Designing an antibody Fv against Culicoides CSON004099

Target, the CSON004099 protein from Culicoides: MVTYEELFAKIEAHINKADKTKERKVPYSYTFKLTKDGNVIKSYFIDLKNLTYKVGEHPADCTITLDHELMVKLGTGAMKAADALSQDLVSIEGKVELVMALETFIGQLNA

Starting Fv, with heavy chain (HC) and light chain (LC) each numbered sequentially: VH: QVQLQQSGSELVRPGASVKLSCKASGYTFTYYTMHWVKQRPGQGLEWIGTILPFLGSTYYDEKFKNKATLTVDTSSSTAFMQLSSLTSEDSAVYFCTRLGFTDPGNRTFKYWGQGTLVTVSA VL: QAVVTQESALTTSPGETVTLTCRSSTGADEGRYHANWVQEKPDHFFTGLIGDASIRAPGVPARFSGSLIGHKAALTITGAQTEDESVYFCALRYGGDWVFGGGTKLTVL

The predicted pose of the binder on its target:
Amino acid sequence: MVTYEELFAKIEAHINKADKTKERKVPYSYTFKLTKDGNVIKSYFIDLKNLTYKVGEHPADCTITLDHELMVKLGTGAMKAADALSQDLVSIEGKVELVMALETFIGQLNA
Amino acid sequence: QVQLQQSGSELVRPGASVKLSCKASGYTFTYYTMHWVKQRPGQGLEWIGTILPFLGSTYYDEKFKNKATLTVDTSSSTAFMQLSSLTSEDSAVYFCTRLGFTDPGNRTFKYWGQGTLVTVSA
Amino acid sequence: QAVVTQESALTTSPGETVTLTCRSSTGADEGRYHANWVQEKPDHFFTGLIGDASIRAPGVPARFSGSLIGHKAALTITGAQTEDESVYFCALRYGGDWVFGGGTKLTVL
């Protein structure tokens, strides 16, 4: 079973290989706050506009709080963002459109 | 101010269908899930299901999956619930209420419609 | 499926502190981390007080607070007022499902 650490290592590798000369399809930054039993256990900052990756909470265009196992389901495509939102499984600071934009990035990550 | 205005009472026959409405105002309709709740006289509350207006995606309590159909019209900021194959067990007051996923205070069922009484009578 | 249990009735006096509780029959603790508390006043007038177990909705008086106590979600009214006489429902979340309790009738004498 993929862990959230393995997922974010894959994300880091993907960002590091990205062609910086191309236009970003998802030009936004995200902080993911991962929870276990309601408590934040880890956070990641992913800036897809500037192609940077950091561990920890950083100001972002969209901050998403969700269970660490749900994050893996979203990152692997096992669950869609729309379903997570409609089932009230995530908490966001930012616009819902930015959460939906992640589906494009997830598609790229798993291509 | 946030308001949820529900349609008027319904008197219907068994086996018919009814479509209830909930018009939202005072907030960005797409940023909140809309939930429907049933209350029969002298009884507590039963959660029916939810709809995310941005995408029209729905999620239902198992016992309502074949009873209720939730839809939205985002251009009019209105949520709908259709109840089908009505029986006397469907006689109740039905409420809409919103739940947000932005700002911590918005993840509360704070605002409710005034309720729509549905009476199923032979 | 889960049954959510609340006290059926509680009595308090103006100025006193009263705590209402809410728990799942399944024993699943995660449901209480998203607990919602809703007040029903006469004529089926509903308003939400607390979400995510402890977050007050905008405009809710500070005397209302939510917390987790053991396996329960709790609503505490510190310095109860006569207008707090109402029925209080909790809702717990299990996956995408919400389950309401039977409600607690609070009497303030």

All structures and effects on binding described here are computed predictions, not measurements.

1. Do HC Y31L, HC F101M and LC G96Y compromise binding relative to the starting design, our first parent? Prediction: Yes, severely. In the parent, HC Y31 rests against target K95 and V96, while LC G96 grazes target Q87. HC F101 meets hydrophobic target residues L85, I92 and V96, and its backbone hydrogen-bonds to that of I92. The candidate has no reliable pose. Losing two aromatic rings may loosen the packing, but the three effects cannot be separated.

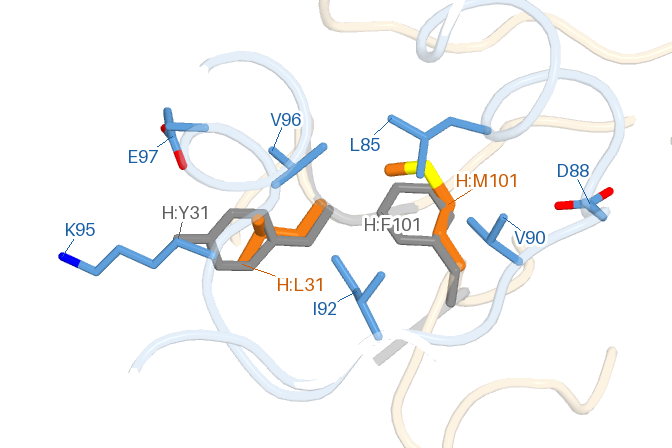
HC F101M and Y31L overlaid on the parent's pose, with old side chains gray, new ones orange, and target L85, D88, V90, I92, K95, V96 and E97 blue. The close-ups each come from a single predicted structure, whose polar contacts are dashed; some don't hold up in repeat predictions, and the text doesn't count them.

2. Would the HC L55F candidate bind better or worse than the parent? Prediction: Much worse. HC L55 fits against target A82 and M100, and with phenylalanine there the Fv cannot be placed with confidence. Both side chains are hydrophobic, so the rigid ring is probably a poor match in size or shape.

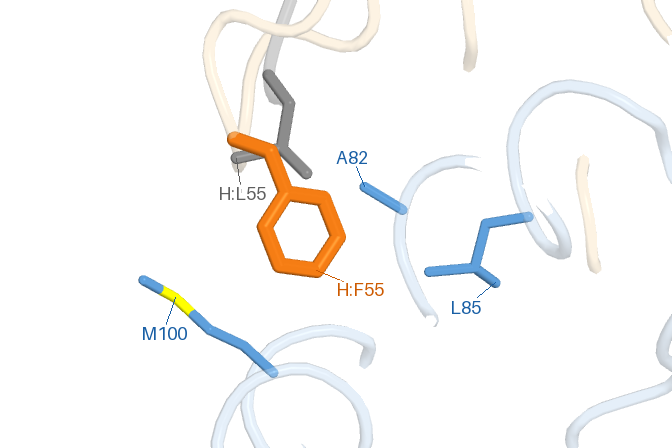
HC L55F beside target A82, L85 and M100.

3. Is a candidate with HC D103L, LC R93Y and LC G95L worth synthesizing for tighter binding? Prediction: No, it probably binds far worse. In the parent, LC R93 hydrogen-bonds to the backbone of target D88, LC G95 brushes target Q87 and L89, and HC D103 just reaches target I92. The new contacts are uncertain. Tyrosine might forfeit the arginine's bond, or leucine might crowd the space around the former glycine.

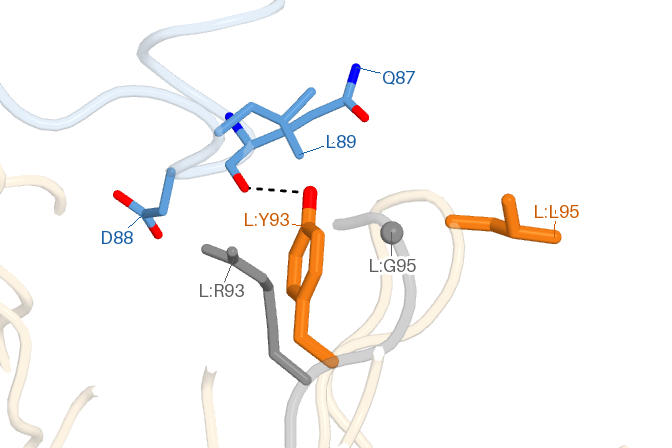
LC R93Y and G95L with target Q87, D88 and L89.

4. Would HC L52Y, S57D and L99I make binding weaker or stronger? Prediction: Much weaker, most likely. HC L52 lies against target L85 and S86, HC S57 skims target A82 and S86, and HC L99 contacts target D88. No dependable pose emerges after the substitutions. Burying a new hydroxyl or charge could be costly, as could altered branching beside target D88.

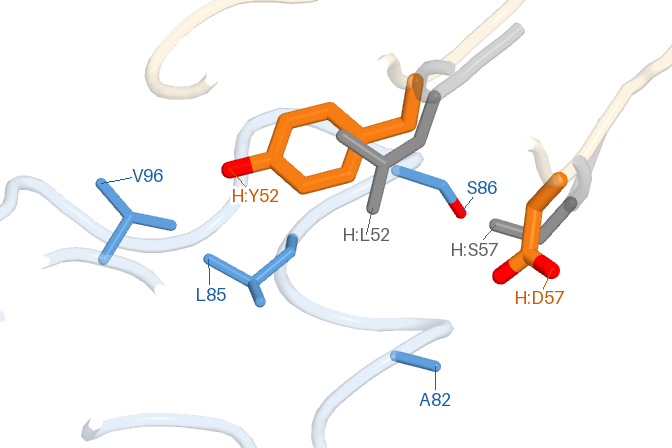
HC L52Y and S57D with target A82, L85, S86 and V96.

5. Is the candidate with HC L55F, HC S57Y and LC E30Q worse at binding than the parent? Prediction: Yes, far worse. The two HC positions face target A82, M100 and S86, whereas LC E30 has no consistent contact. The candidate's placement is unresolved. HC L55F is damaging alone and may suffice here, so we learn little about the other two substitutions.

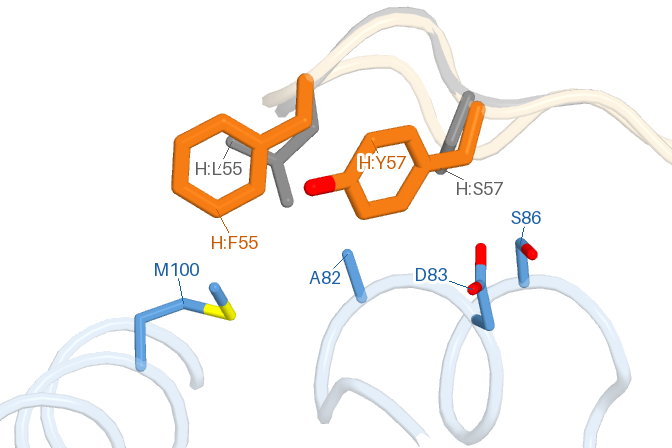
HC L55F and S57Y overlaid on the parent's pose, near target A82, D83, S86 and M100.

6. Do HC T50D, F54A and L99F push affinity up or down? Prediction: Sharply down. HC F54 covers target V96, E97 and M100, a surface that alanine is too small to span. HC T50 lightly touches target S86, and HC L99 sits against target D88, where added bulk or a nearby negative charge could be unwelcome. Without a trustworthy new pose, each explanation remains possible.

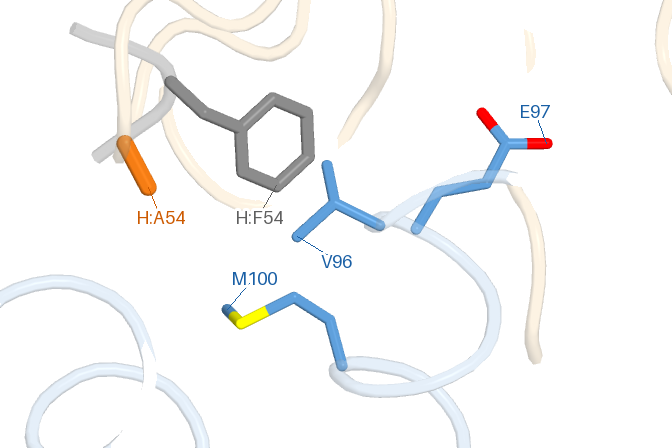
HC F54A facing target V96, E97 and M100.

7. Do HC F101Y, LC H34Y and LC G95D compromise binding relative to the parent? Prediction: Yes, greatly. HC F101Y adds a hydroxyl to a ring lying among target L85, I92 and V96. LC G95D introduces charge near target Q87 and L89, while LC H34 has no regular contact to lose. Either of the first two could be a polarity mismatch, but the candidate yields no convincing pose to check.

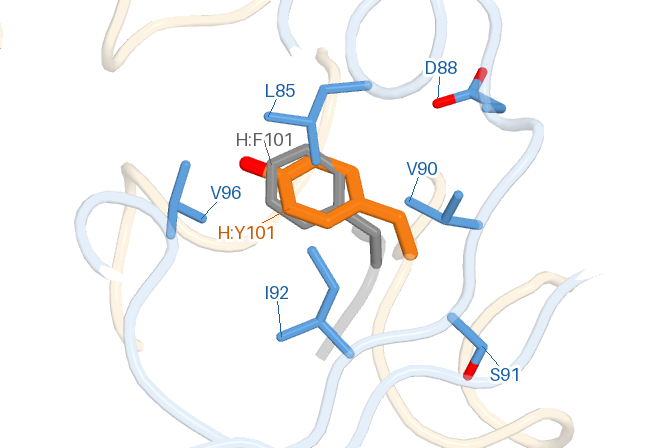
HC F101Y among target L85, D88, V90, S91, I92 and V96.

8. Would the HC T30S candidate bind better or worse than the parent? Prediction: Neither; about the same. Threonine only grazes target V96, and serine makes no lasting contact, so the methyl group seems dispensable. Elsewhere, HC T33 gains packing with target D88 and LC R93 with target L89, while HC F54 loses target M100. The starting design remains the parent.

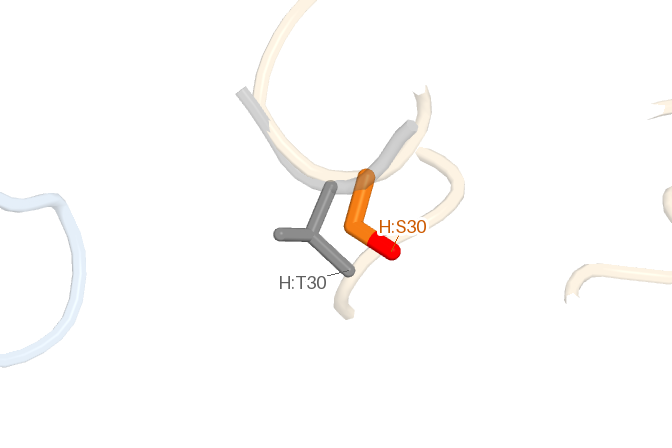
HC T30S, with no target residue near enough to be drawn.

9. Is the HC Y59H candidate worth synthesizing for tighter binding? Prediction: Yes, it likely binds better. Histidine leans on target Q87 just as tyrosine does. HC T33 gains packing against target D88, and HC T102 loses its contact with target I92. The smaller polar ring may let the interface settle differently, though the contacts do not clearly explain the gain. This candidate becomes the parent.

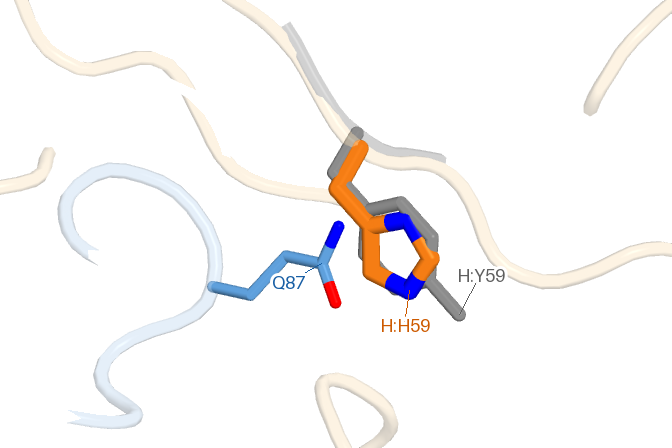
HC Y59H next to target Q87.

10. Would the LC G95D candidate bind more weakly or more strongly than the new parent? Prediction: Far more weakly, most likely. Glycine's faint contacts with target Q87 and L89 disappear, and aspartate finds no steady partner. Packing is also lost between HC T33 and target D88, and between HC F54 and target V96. Leucine here belongs to a losing candidate too, so the loop may need glycine's small size or flexibility.

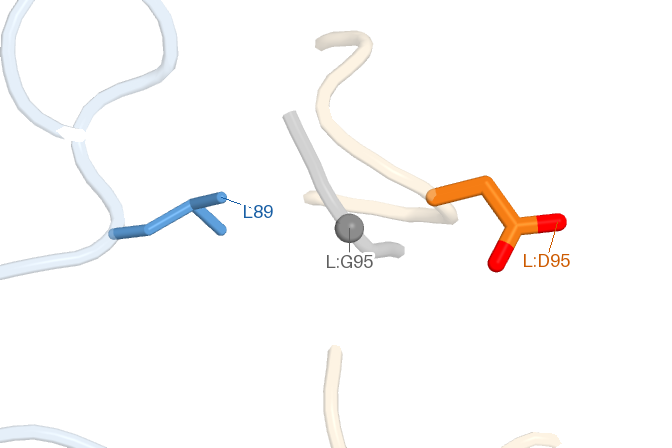
LC G95D near target L89.

11. Is the candidate with HC Y32R, S57T and P104N worse at binding than the parent? Prediction: No, it is better. HC T57 hydrogen-bonds to target S86, which serine only brushes. From positions previously without stable contacts, HC N104 meets target V40 and HC R32 just reaches target I92. The pose shifts: HC Y31 gains target K95, HC F101 trades target L85 for S91, and HC D103 forms a backbone hydrogen bond with target K33. HC L55 loses target M100, and HC H59 loses target Q87. The new polar bonds may outweigh these losses, but no single substitution can take the credit. All three carry forward.

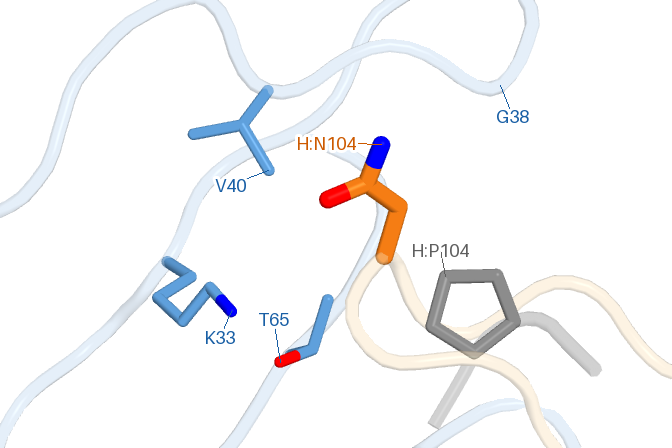
HC P104N with target K33, G38, V40 and T65, the old binder overlaid on the new pose.

12. Does HC L52F push affinity up or down? Prediction: Up. Phenylalanine keeps leucine's contacts with target L85 and S86 and extends to target V96, plausibly covering more hydrophobic surface. The similarly sized tyrosine appears in candidate 4, whose loss could reflect the hydroxyl, the accompanying substitutions or the earlier pose. HC F52 joins the parent.

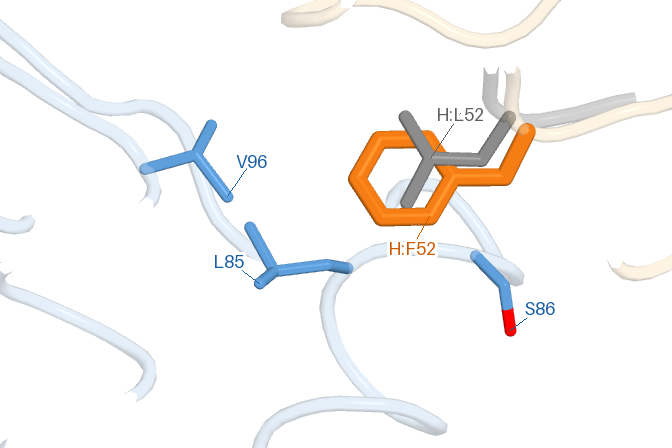
HC L52F against target L85, S86 and V96.

13. Do HC H59Y, LC H34W and LC I55S compromise binding relative to the parent? Prediction: No, they improve it. Neither histidine has a steady target contact in the parent. Now HC Y59 lies against target S86 and Q87, LC W34 reaches target L89, and HC T57 gains packing with target S86. LC position 55 makes no consistent contact before or after. The larger rings probably bridge gaps, and the shifted pose may explain why tyrosine fits despite candidate 9, although its own effect is not isolated. All three are kept.

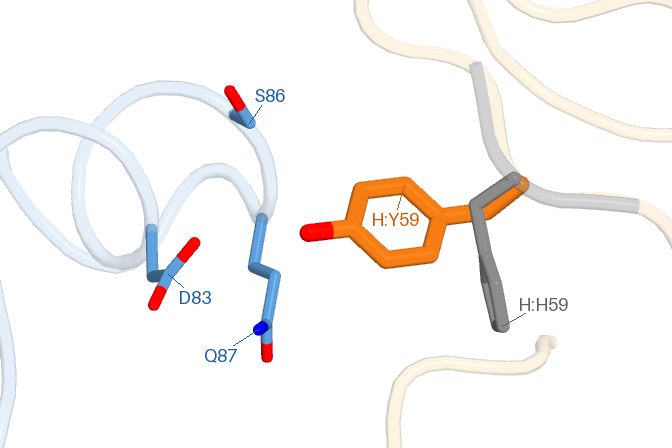
HC H59Y beside target D83, S86 and Q87.

14. Would a candidate with HC T33V, HC T57P and LC R93I bind better or worse than the parent? Prediction: Much worse. HC T33 touches target S86 and hydrogen-bonds to target D88, HC T57 rests on target S86, and LC R93 now bonds to the backbone of target Q87. Valine and isoleucine side chains cannot supply those bonds, and proline may distort its loop. With no reliable new pose, these causes remain inferences, and the parent stays.

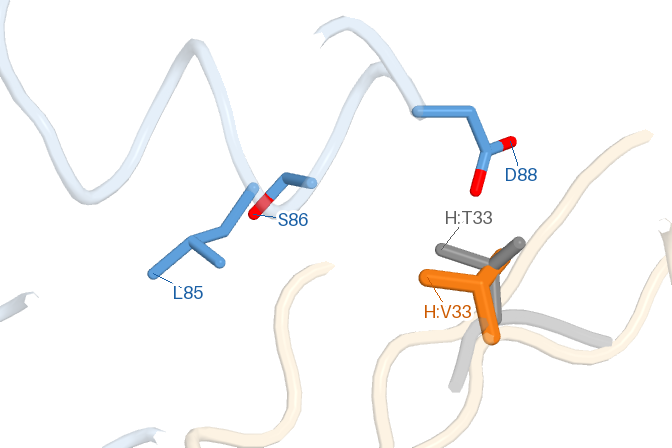
HC T33V overlaid on the parent's pose, with target L85, S86 and D88.

The best design is candidate 13, predicted to bind far better than the start. It carries HC Y32R, L52F, S57T and P104N, plus LC H34W and I55S, with HC position 59 back at tyrosine.

Final sequence: VH: QVQLQQSGSELVRPGASVKLSCKASGYTFTYRTMHWVKQRPGQGLEWIGTIFPFLGTTYYDEKFKNKATLTVDTSSSTAFMQLSSLTSEDSAVYFCTRLGFTDNGNRTFKYWGQGTLVTVSA VL: QAVVTQESALTTSPGETVTLTCRSSTGADEGRYWANWVQEKPDHFFTGLIGDASSRAPGVPARFSGSLIGHKAALTITGAQTEDESVYFCALRYGGDWVFGGGTKLTVL

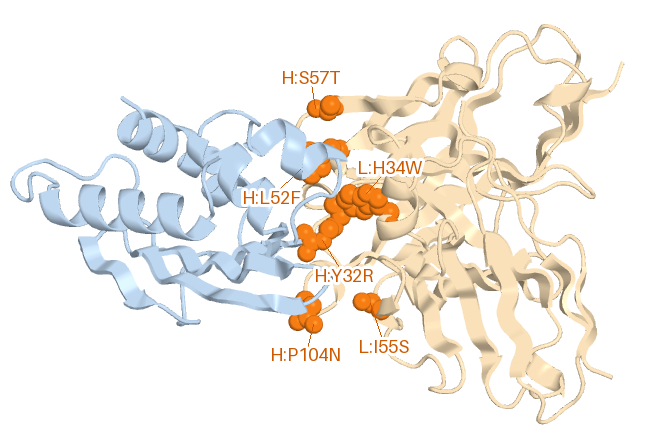
The whole final complex, with the target pale blue, the binder pale orange and side chains that differ from the start as orange spheres.

The predictions favor a binder that surrounds target residues 85 to 89 with hydrogen bonds and close packing. Polar side chains suit the center: HC T33 and H35 bond to target D88, while HC R107, LC R93 and HC R32 bond to the backbones of target D88, Q87 and I92, respectively. Aromatic rings suit the surroundings, with HC Y31, F52 and F54 around target V96, HC Y59 at target S86 and Q87, HC F101 at target D88 and S91, and LC W34 at target L89. Smaller side chains complete the fit: HC L55 at target A82, HC T57 at target S86 and HC L99 at target D88.

The clearest substitutions to avoid are HC L55F and LC G95D, each predicted to be very harmful alone. Removing the central hydrogen-bond donors or the contacting phenylalanine rings also looks unfavorable, though that evidence comes only from combined substitutions.